The target is mannose-6-phosphate isomerase-like protein, of the cupin superfamily.

Target sequence: MGERFQVKRIQVKPRAKLSVQLHRHRAEHWVVVQGVAEVLNGDKTMTLLENESTYIPIGAKHALSNPSDTELLEIIEVQTGSYLGEDDIVRFEDDYGRV

Starting antibody Fv, numbered sequentially along each chain: VH: QVQLQESGPGLVAPSQSLSITCTVSGFSLTDNHVNWVRQPPGKGLEWLGMITKSGSKYYNSALKSRLSISKDNSKSQVFLKMNSLHTDDTARYYCARIPSKSMDYWGQGTTVTVSS VL: DIVLTQSPASLSASVGETVTITCRASGNIDELKAWYQQKQGKSPQLLVYYTDNLEDGVPSRFSGSGSGTQYSLKINSLQPDDFGSYYCQHGPVPWTFGGGTKLEIK

Structure prediction before any mutation:
Amino acid sequence: MGERFQVKRIQVKPRAKLSVQLHRHRAEHWVVVQGVAEVLNGDKTMTLLENESTYIPIGAKHALSNPSDTELLEIIEVQTGSYLGEDDIVRFEDDYGRV
Amino acid sequence: QVQLQESGPGLVAPSQSLSITCTVSGFSLTDNHVNWVRQPPGKGLEWLGMITKSGSKYYNSALKSRLSISKDNSKSQVFLKMNSLHTDDTARYYCARIPSKSMDYWGQGTTVTVSS
Amino acid sequence: DIVLTQSPASLSASVGETVTITCRASGNIDELKAWYQQKQGKSPQLLVYYTDNLEDGVPSRFSGSGSGTQYSLKINSLQPDDFGSYYCQHGPVPWTFGGGTKLEIK
């Protein structure tokens, strides 16, 4: 039986952004532990304070950015699903996502 | 019982610096964000900045170059400093907490008059 | 940054009337973070959070509603204690207040 969860700490430097992505076999739970997060979750954009969280369903486009010029952003990501391999990722370009 | 109380200088000359202390009780600064808000006489509310539970700091972009927020968790105190005061900085200054929702408790405020 | 426009800027009403104060956001928001009441010479007090949730101890004659860009605070059966200023708020970072609505006794 495989592990059905994985926990990661993600640190995002000032002004940094993670690319838009989705996963086909896992969901993600994000909890902000330090700083302020700008989040894309499906078609929604939101700003999360410390202790706030969001659920990212399987297949939902999502992105994470740190809007601060000076402060570190740190989140805890809990991955759940039948397959948690790092190869389960689809990435998109920020220039409108066309290839 | 949750309380916040601001303590400031009252009267300050233009071009000088303002320092205000928010002393809190009934809650921990490690579990709550604290915000600074001001209100000029007869005017509305203006957000100045926030210090988070973890100590991260965020400022009103129009005032950012003049503002500094810090805290001492062990003394239950949050500090606001504003440099290069103008007469337009005359206002009542509040601190307010955010535990998990909006600003649910506010101090009574302290009036600061900037006058030569 | 989201800008909040409140209307009316001032309002006169009698005890027992029902009034509605509006708050328009400059873009779609998921929910309005708060409504505050400020009585003359006092600190603001939280009335409603997350569009329509009443803070504990707030009378049920207050209610919030709205979605997208349009939000409202309704006060049924005005009491003498309800006169003062009202502010809507959005956030976080920046935390933005509406310009306020002054509610006066007629």
């Amino acid at each position: 039986m495989g592990e059905r969860f994985q926990v990661k700490r993600i640190q995002v430097k000032p002004r940094a952004k993670l690319s838009v992505q989705l996963h086909r076999h896992r969901a993600e739970h994000w909890v902000v532990v330090q700083g302020v997060a700008e989040v894309l979750n499906g078609d929604k954009t939101m700003t999360l304070l410390e202790n706030e969280s969001t659920y990212i369903p399987i297949g939902a486009k999502h992105a994470l950015s740190n809007p601060s010029d000076t402060e570190l952003l740190e989140i805890i990501e809990v991955q759940t699903g039948s397959y948690l391999g790092e190869d389960d990722i689809v990435r998109f370009e920020d220039d409108y996502g066309r290839v | 019982q949750v309380q916040l109380q601001e303590s400031g200088p009252g009267l300050v000359a233009p071009s000088q610096s303002l320092s205000i202390t928010c002393t809190v009780s009934g809650f921990s600064l490690t579990d709550n964000h604290v915000n600074w808000v001001r209100q000029p006489p007869g005017k509305g509310l203006e957000w100045l900045g926030m210090i988070t539970k973890s100590g991260s700091k965020y400022y009103n972009s129009a005032l950012k170059s003049r503002l500094s927020i810090s805290k001492d968790n062990s003394k239950s105190q949050v500090f606001l400093k504003m440099n290069s005061l103008h007469t337009d900085d005359t206002a009542r200054y509040y601190c307010a907490r955010i535990p998990s929702k909006s600003m649910d408790y506010w101090g009574q405020g302290t009036t600061v008059t900037v006058s030569s | 940054d989201i800008v909040l426009t409140q209307s009316p800027a001032s309002l006169s009403a009698s005890v027992g009337e029902t009034v509605t104060i509006t708050c328009r956001a400059s873009g779609n928001i998921d929910e309005l973070k708060a409504w505050y009441q400020q009585k003359q010479g006092k600190s603001p007090q939280l009335l409603v959070y997350y569009t329509d949730n009443l803070e504990d101890g707030v009378p049920s004659r207050f209610s919030g509603s709205g979605s997208g860009t349009q939000y409202s605070l309704k006060i049924n059966s005005l009491q003498p204690d309800d006169f003062g200023s009202y502010y809507c708020q959005h956030g976080p970072v920046p935390w933005t207040f509406g310009g306020g609505t002054k509610l006066e006794i007629k």

All structures and binding effects here are computational predictions, not experimental measurements.

Once VH Y58W + VL W95Y were made, the first candidate was predicted to grip the target more loosely than the starting design. VH Y58, in CDR-H2, had rested against target G35, V36 and E71 and hydrogen-bonded to the V36 backbone. The bulkier tryptophan lost that bond and lay against V36, P67 and S68, while VL position 95, in CDR-L3, only grazed target L49 with either ring. Despite new contacts elsewhere, VH H33 and T52 lost hold of target E50. That may have been the cost, though neither substitution could be blamed individually.

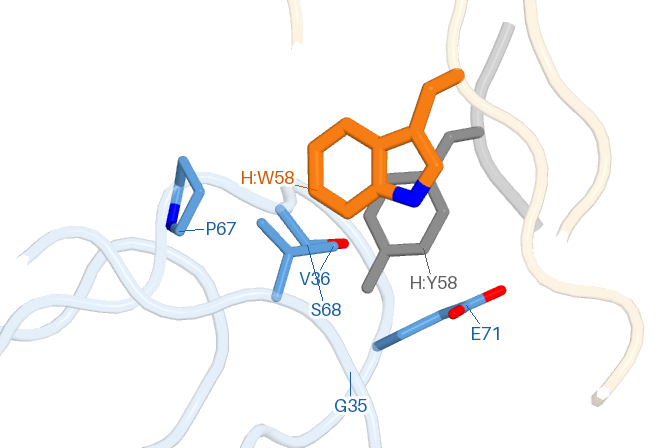
VH Y58W near target G35, V36, P67, S68 and E71, with the old side chain in gray, the new one in orange and target residues in blue. Only one of the repeated predictions is pictured each time, with dashes for its possible hydrogen bonds; the discussion ignores those that don't recur across predictions.

The model gave reason to expect that VH Y58F would make binding neither stronger nor weaker. Removing the hydroxyl cost the hydrogen bond to target V36, but the ring still covered G35, V36 and E71. The ring therefore seemed to matter more than the bond. The starting design remained the current lead.

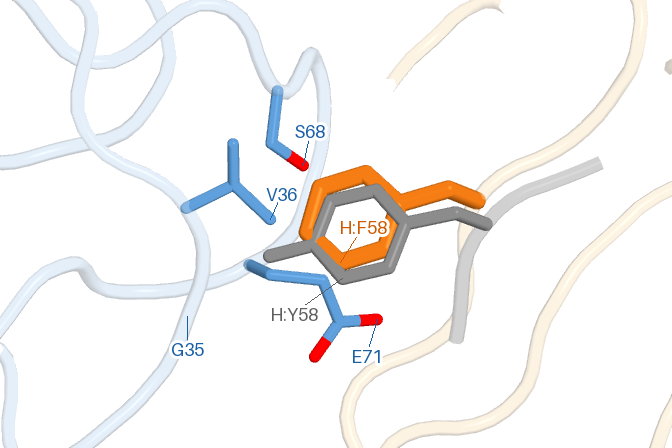
VH Y58F beside target G35, V36, S68 and E71.

With VH S54K introduced, the computed verdict was impaired binding. This CDR-H2 serine had hydrogen-bonded to target E50 through both its backbone and its side chain. Lysine might seem a natural partner for glutamate, but it merely leaned against E50, with neither bond and no salt bridge. A short hydroxyl side chain apparently suited the spot better than a long, charged one.

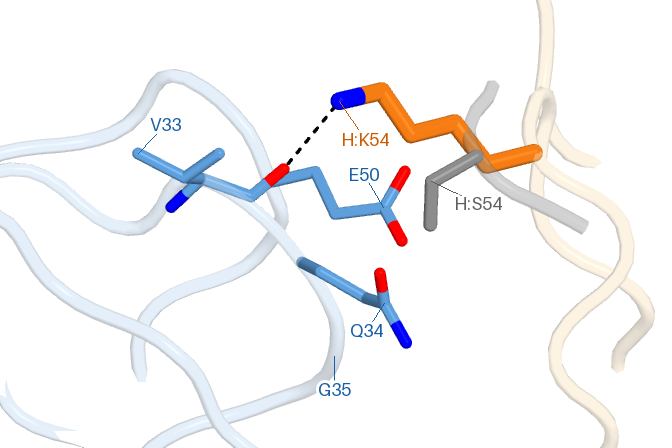
VH S54K with target V33, Q34, G35 and E50.

VH Y58F + VL D30K likely made a looser binder than the current lead, according to the prediction. The phenylalanine kept its ring contacts and added target S68. In CDR-L1, VL D30 had only brushed target T45, whereas the lysine settled against M46. Since VH Y58F alone had been neutral, the charge reversal was the likelier cause, although the contacts did not show why.

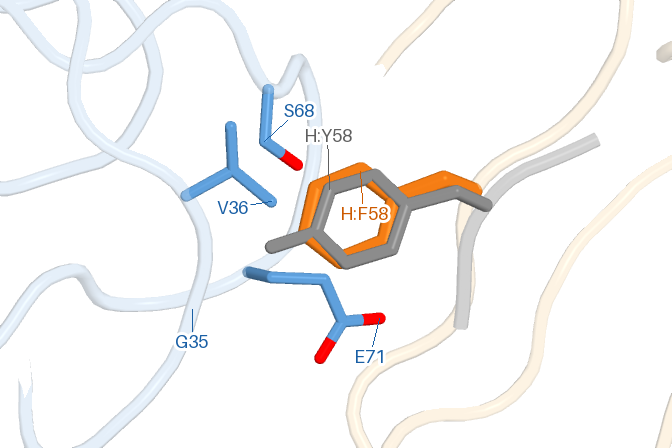
VH Y58F among target G35, V36, S68 and E71.

After VH T52D + VH Y58F, the modelled grip was far looser, and the antibody could not be placed reliably on the target. VH T52, in CDR-H2, had both touched and hydrogen-bonded to target E50. Aspartate would put one negative charge beside another and remove a hydrogen-bond donor. With VH Y58F tolerated alone, this was a plausible explanation.

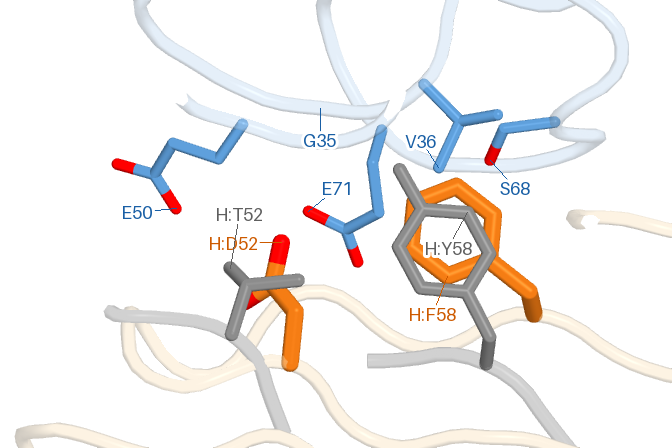
VH T52D + VH Y58F with target G35, V36, E50, S68 and E71.

VH Y58N + VL Y50R was expected to weaken binding. The small asparagine gave up the broad contact of the VH tyrosine and hardly reached target V36. In CDR-L2, VL Y50 had skimmed target E52, and arginine found no lasting partner. VH K101 gained a salt bridge to target E52, but the candidate still fell short. Losing the ring was a reasonable suspect, though the two substitutions were not tested separately.

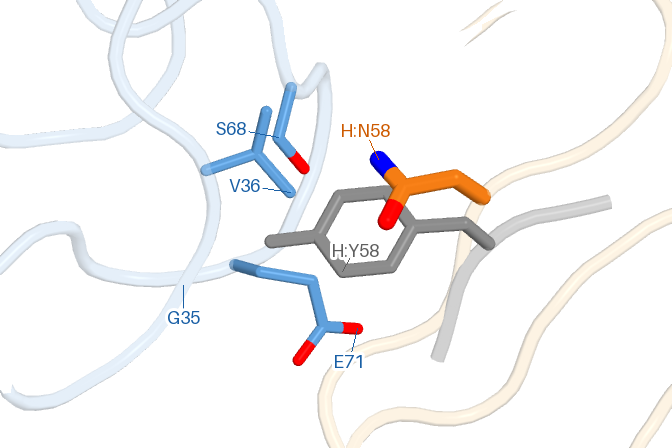
VH Y58N near target G35, V36, S68 and E71.

For VL P92I, the prediction was impairment. Proline and isoleucine both sat against target T47 and L49 from CDR-L3, and the candidate even gained contacts, including a backbone hydrogen bond between VL D30 and target T45. The contacts thus did not explain the loss. Proline restricts the backbone, so it may have been holding the loop in a useful shape.

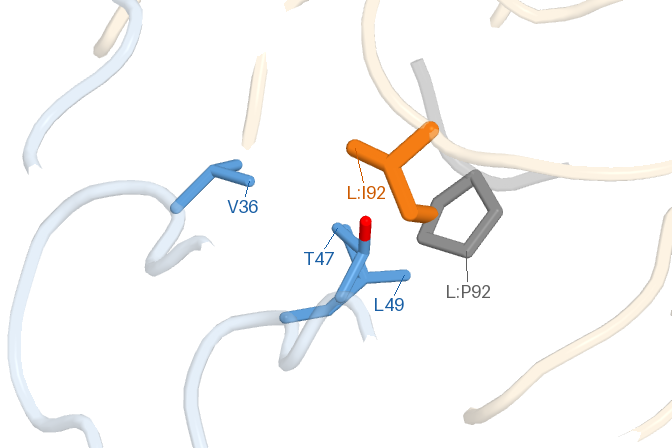
VL P92I beside target V36, T47 and L49.

VH S54I + VH K57R came out as a far looser binder in the model, with no trustworthy arrangement of the complex. Isoleucine replaced the hydroxyl that had bonded to target E50 with a branched hydrocarbon. VH K57, also in CDR-H2, had only a glancing contact with target E71, and arginine preserved its charge. Position 54 looked the likelier source of trouble, but the pair left that unproven.

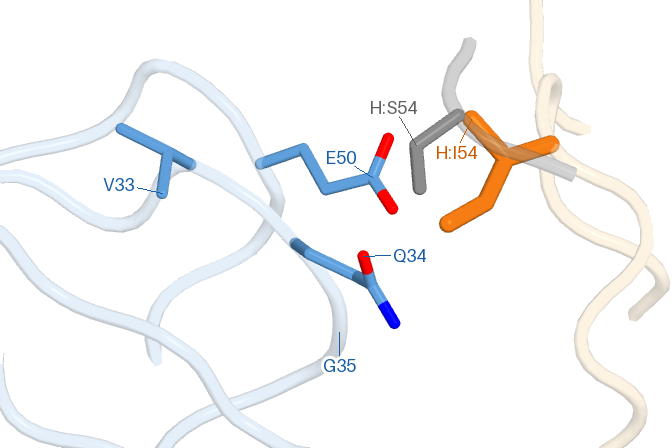
VH S54I with target V33, Q34, G35 and E50.

Once VH K53M + VH S54T were made, the antibody was predicted to grip more tightly. VH K53, in CDR-H2, had hardly met target E50 and N51. Methionine lay against both, and its backbone hydrogen-bonded to E50. Threonine kept both of serine's bonds to E50 and added close contact, while the VH K57 backbone gained a bond to target E71. Together, the substitutions seemed to fit the loop more snugly around E50. This candidate became the current lead, and both were carried forward.

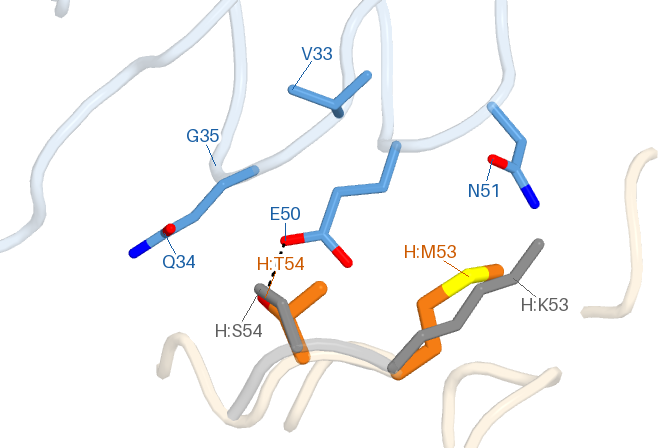
VH K53M + VH S54T with target V33, Q34, G35, E50 and N51.

There was reason to expect weaker binding from VH S56T. Either residue at this CDR-H2 position touched target E71, but with threonine the backbone bonds from VH M53 to target E50 and from VH K57 to target E71 disappeared. The extra methyl group may have nudged the loop out of its preferred shape.

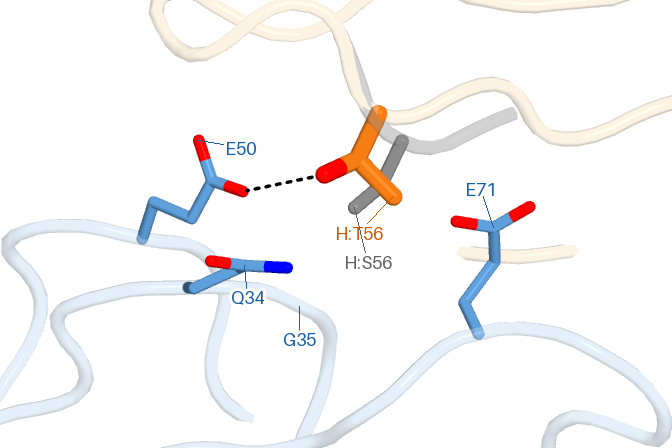
VH S56T near target Q34, G35, E50 and E71.

When VH M53H was introduced, the computed verdict was weaker binding. Histidine touched target E50 and offered it a side-chain hydrogen bond, but methionine's backbone bond and its contact with target N51 were gone. A flexible, nonpolar chain appeared to fit across these two residues better than a rigid, polar ring.

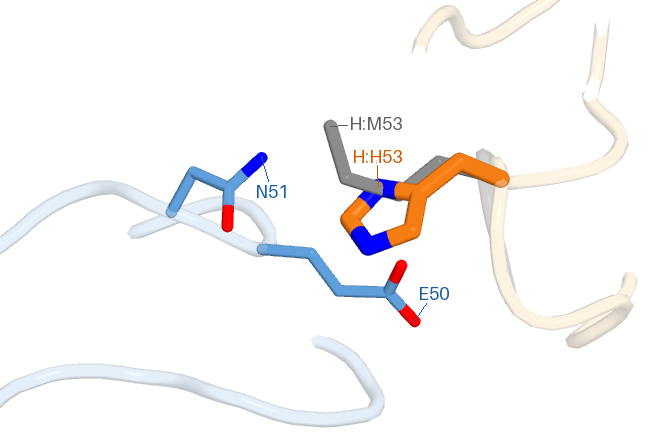
VH M53H beside target E50 and N51.

VH Y58H left the modelled binder neither tighter nor looser than the current lead. The smaller ring still met target V36 and E71, though it lost G35 and the bond to the V36 backbone. VH S56 and K57 also let go of target E71. As with phenylalanine, a single aromatic ring seemed sufficient, but the current lead kept its tyrosine.

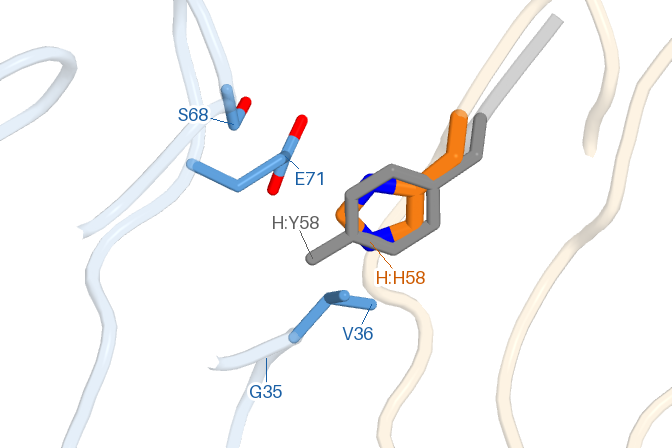
VH Y58H with target G35, V36, S68 and E71.

With VL Y50F in place, the predicted grip was about as tight as before. Tyrosine had made only fleeting contact with target E52, and phenylalanine made none that persisted. The hydroxyl apparently contributed little at this edge of the interface, and the substitution was not kept.

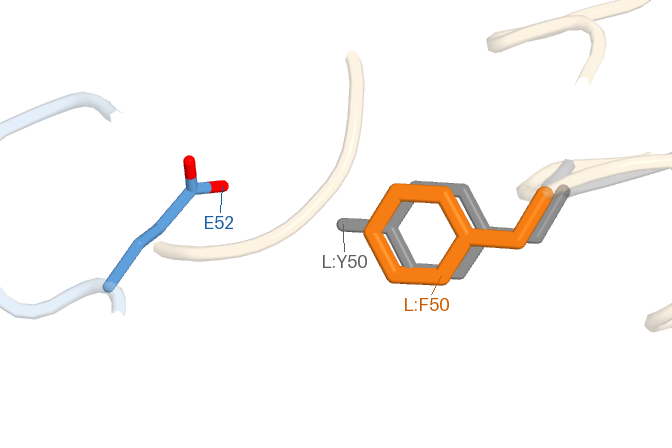
VL Y50F and target E52.

VL L32Q was expected to strengthen binding. Neither leucine nor glutamine at this CDR-L1 position held any sustained contact with the target, so the effect was presumably indirect. VH K101, in CDR-H3, gained a salt bridge to target E52 and a hydrogen bond to the target T47 backbone, and VL W95 closed onto target L49. The polar glutamine may have helped neighbouring loops settle into those positions. This candidate became the current lead, now carrying VH K53M + VH S54T + VL L32Q.

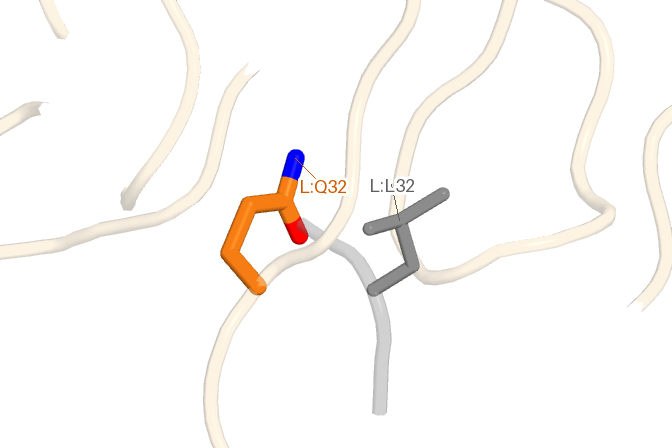
VL L32Q, with no target residue close enough to be drawn.

For the reversion VH T54S, the computed verdict was essentially no change. Serine kept both hydrogen bonds to target E50 but lost threonine's extra contact, and VH M53 lost its backbone bond to E50 and its contact with target N51. The shared hydroxyl seemed to be what counted at position 54. This also suggested that methionine had supplied much of the earlier pair's gain, though not simply through those lost contacts. Threonine stayed in the current lead.

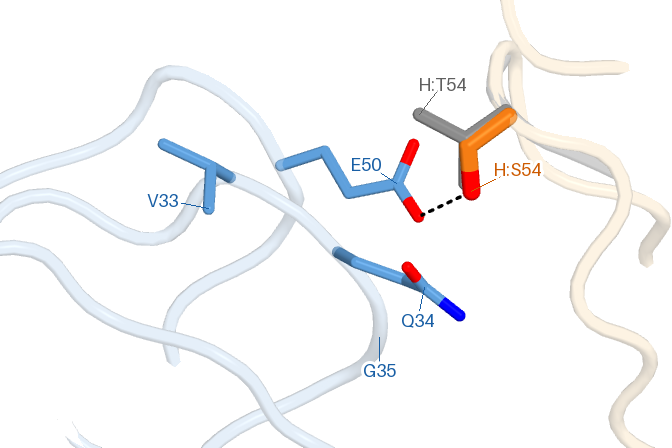
VH T54S near target V33, Q34, G35 and E50.

VH K57Y made for a looser binder in the prediction. Lysine and tyrosine each lay at the fringe of target E71, so direct contacts offered no explanation. One possibility was that lysine's positive charge helped at a distance on this acidic surface.

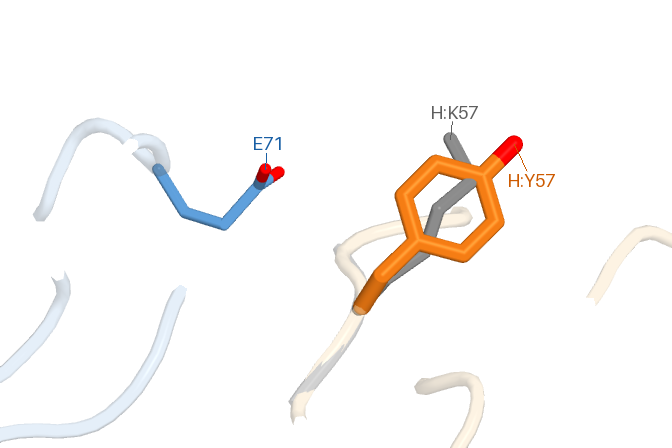
VH K57Y and target E71.

Once VH M53N was made, the antibody was predicted to hold the target far more loosely. The short, polar asparagine scarcely reached target E50 and N51, and the backbone bond to E50 was lost. Alongside the histidine result, this pointed to a need for methionine's reach and nonpolar surface. Length alone seemed insufficient, since the original lysine had also made little contact.

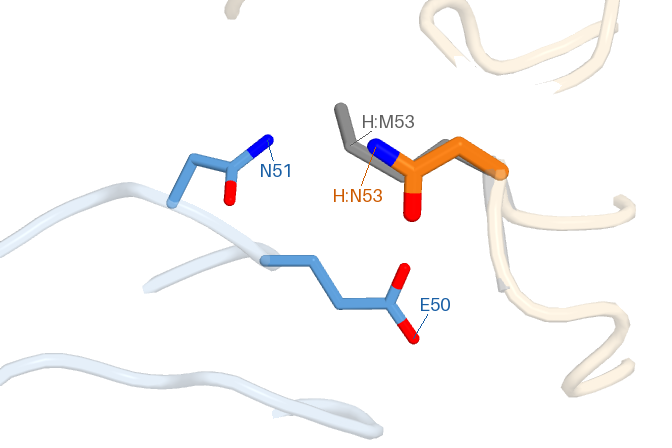
VH M53N beside target E50 and N51.

The model gave reason to expect that VH K57D would weaken binding. Where lysine had only skirted target E71, aspartate placed a negative charge close to that glutamate. Repulsion was a plausible contributor, but neutral tyrosine had also done worse, so losing the lysine may have mattered in itself.

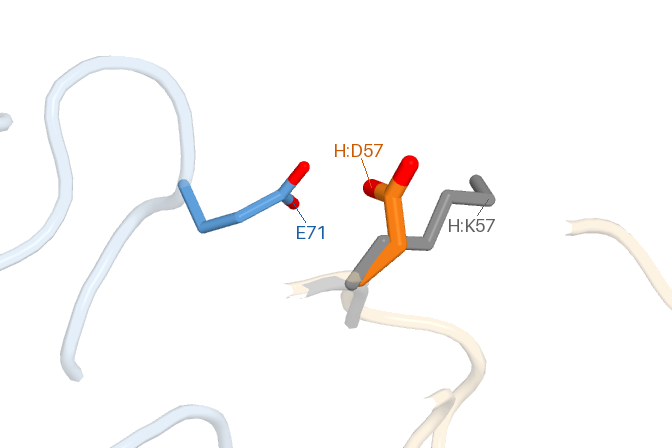
VH K57D and target E71.

The best design overall carried VH K53M + VH S54T + VL L32Q. It was predicted to bind far better than the starting antibody, with moderate confidence in the modelled interface.

Final sequence: VH: QVQLQESGPGLVAPSQSLSITCTVSGFSLTDNHVNWVRQPPGKGLEWLGMITMTGSKYYNSALKSRLSISKDNSKSQVFLKMNSLHTDDTARYYCARIPSKSMDYWGQGTTVTVSS VL: DIVLTQSPASLSASVGETVTITCRASGNIDEQKAWYQQKQGKSPQLLVYYTDNLEDGVPSRFSGSGSGTQYSLKINSLQPDDFGSYYCQHGPVPWTFGGGTKLEIK

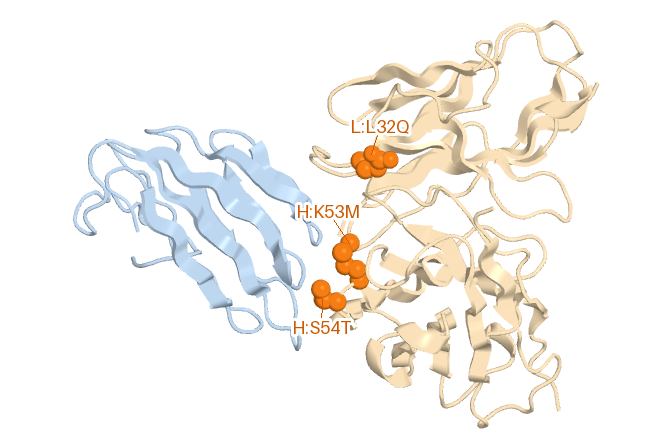
The final complex, with the target in pale blue, the antibody in pale orange and the side chains that differ from the start as orange spheres.

The predictions favored a binder built around target E50, which sits in a loop and was held by CDR-H2. They favored threonine at VH 52, a small hydroxyl side chain at VH 54 and methionine at VH 53, reaching across to target N51. Nearby, the surface formed by target G35, V36 and E71 suited a single aromatic ring at VH 58, with tyrosine, phenylalanine and histidine performing similarly. Serine at VH 56 and lysine at VH 57 were worth keeping.

Around that core, the favored design paired VH K64 in the framework with target D69, and VH S100 and K101 with target E52. VL P92 covered target T47 and L49, with VH H33 and VL W95 also meeting L49. Glutamine at VL 32 appeared to help without touching the target.

The predictions argued against acidic residues near target E50 or E71, long or hydrophobic residues at VH 54, polar replacements for VH M53, and loss of VL P92. They also gave no general reward for positive charge: despite the acidic surface, the candidates that introduced a lysine or arginine all fared worse.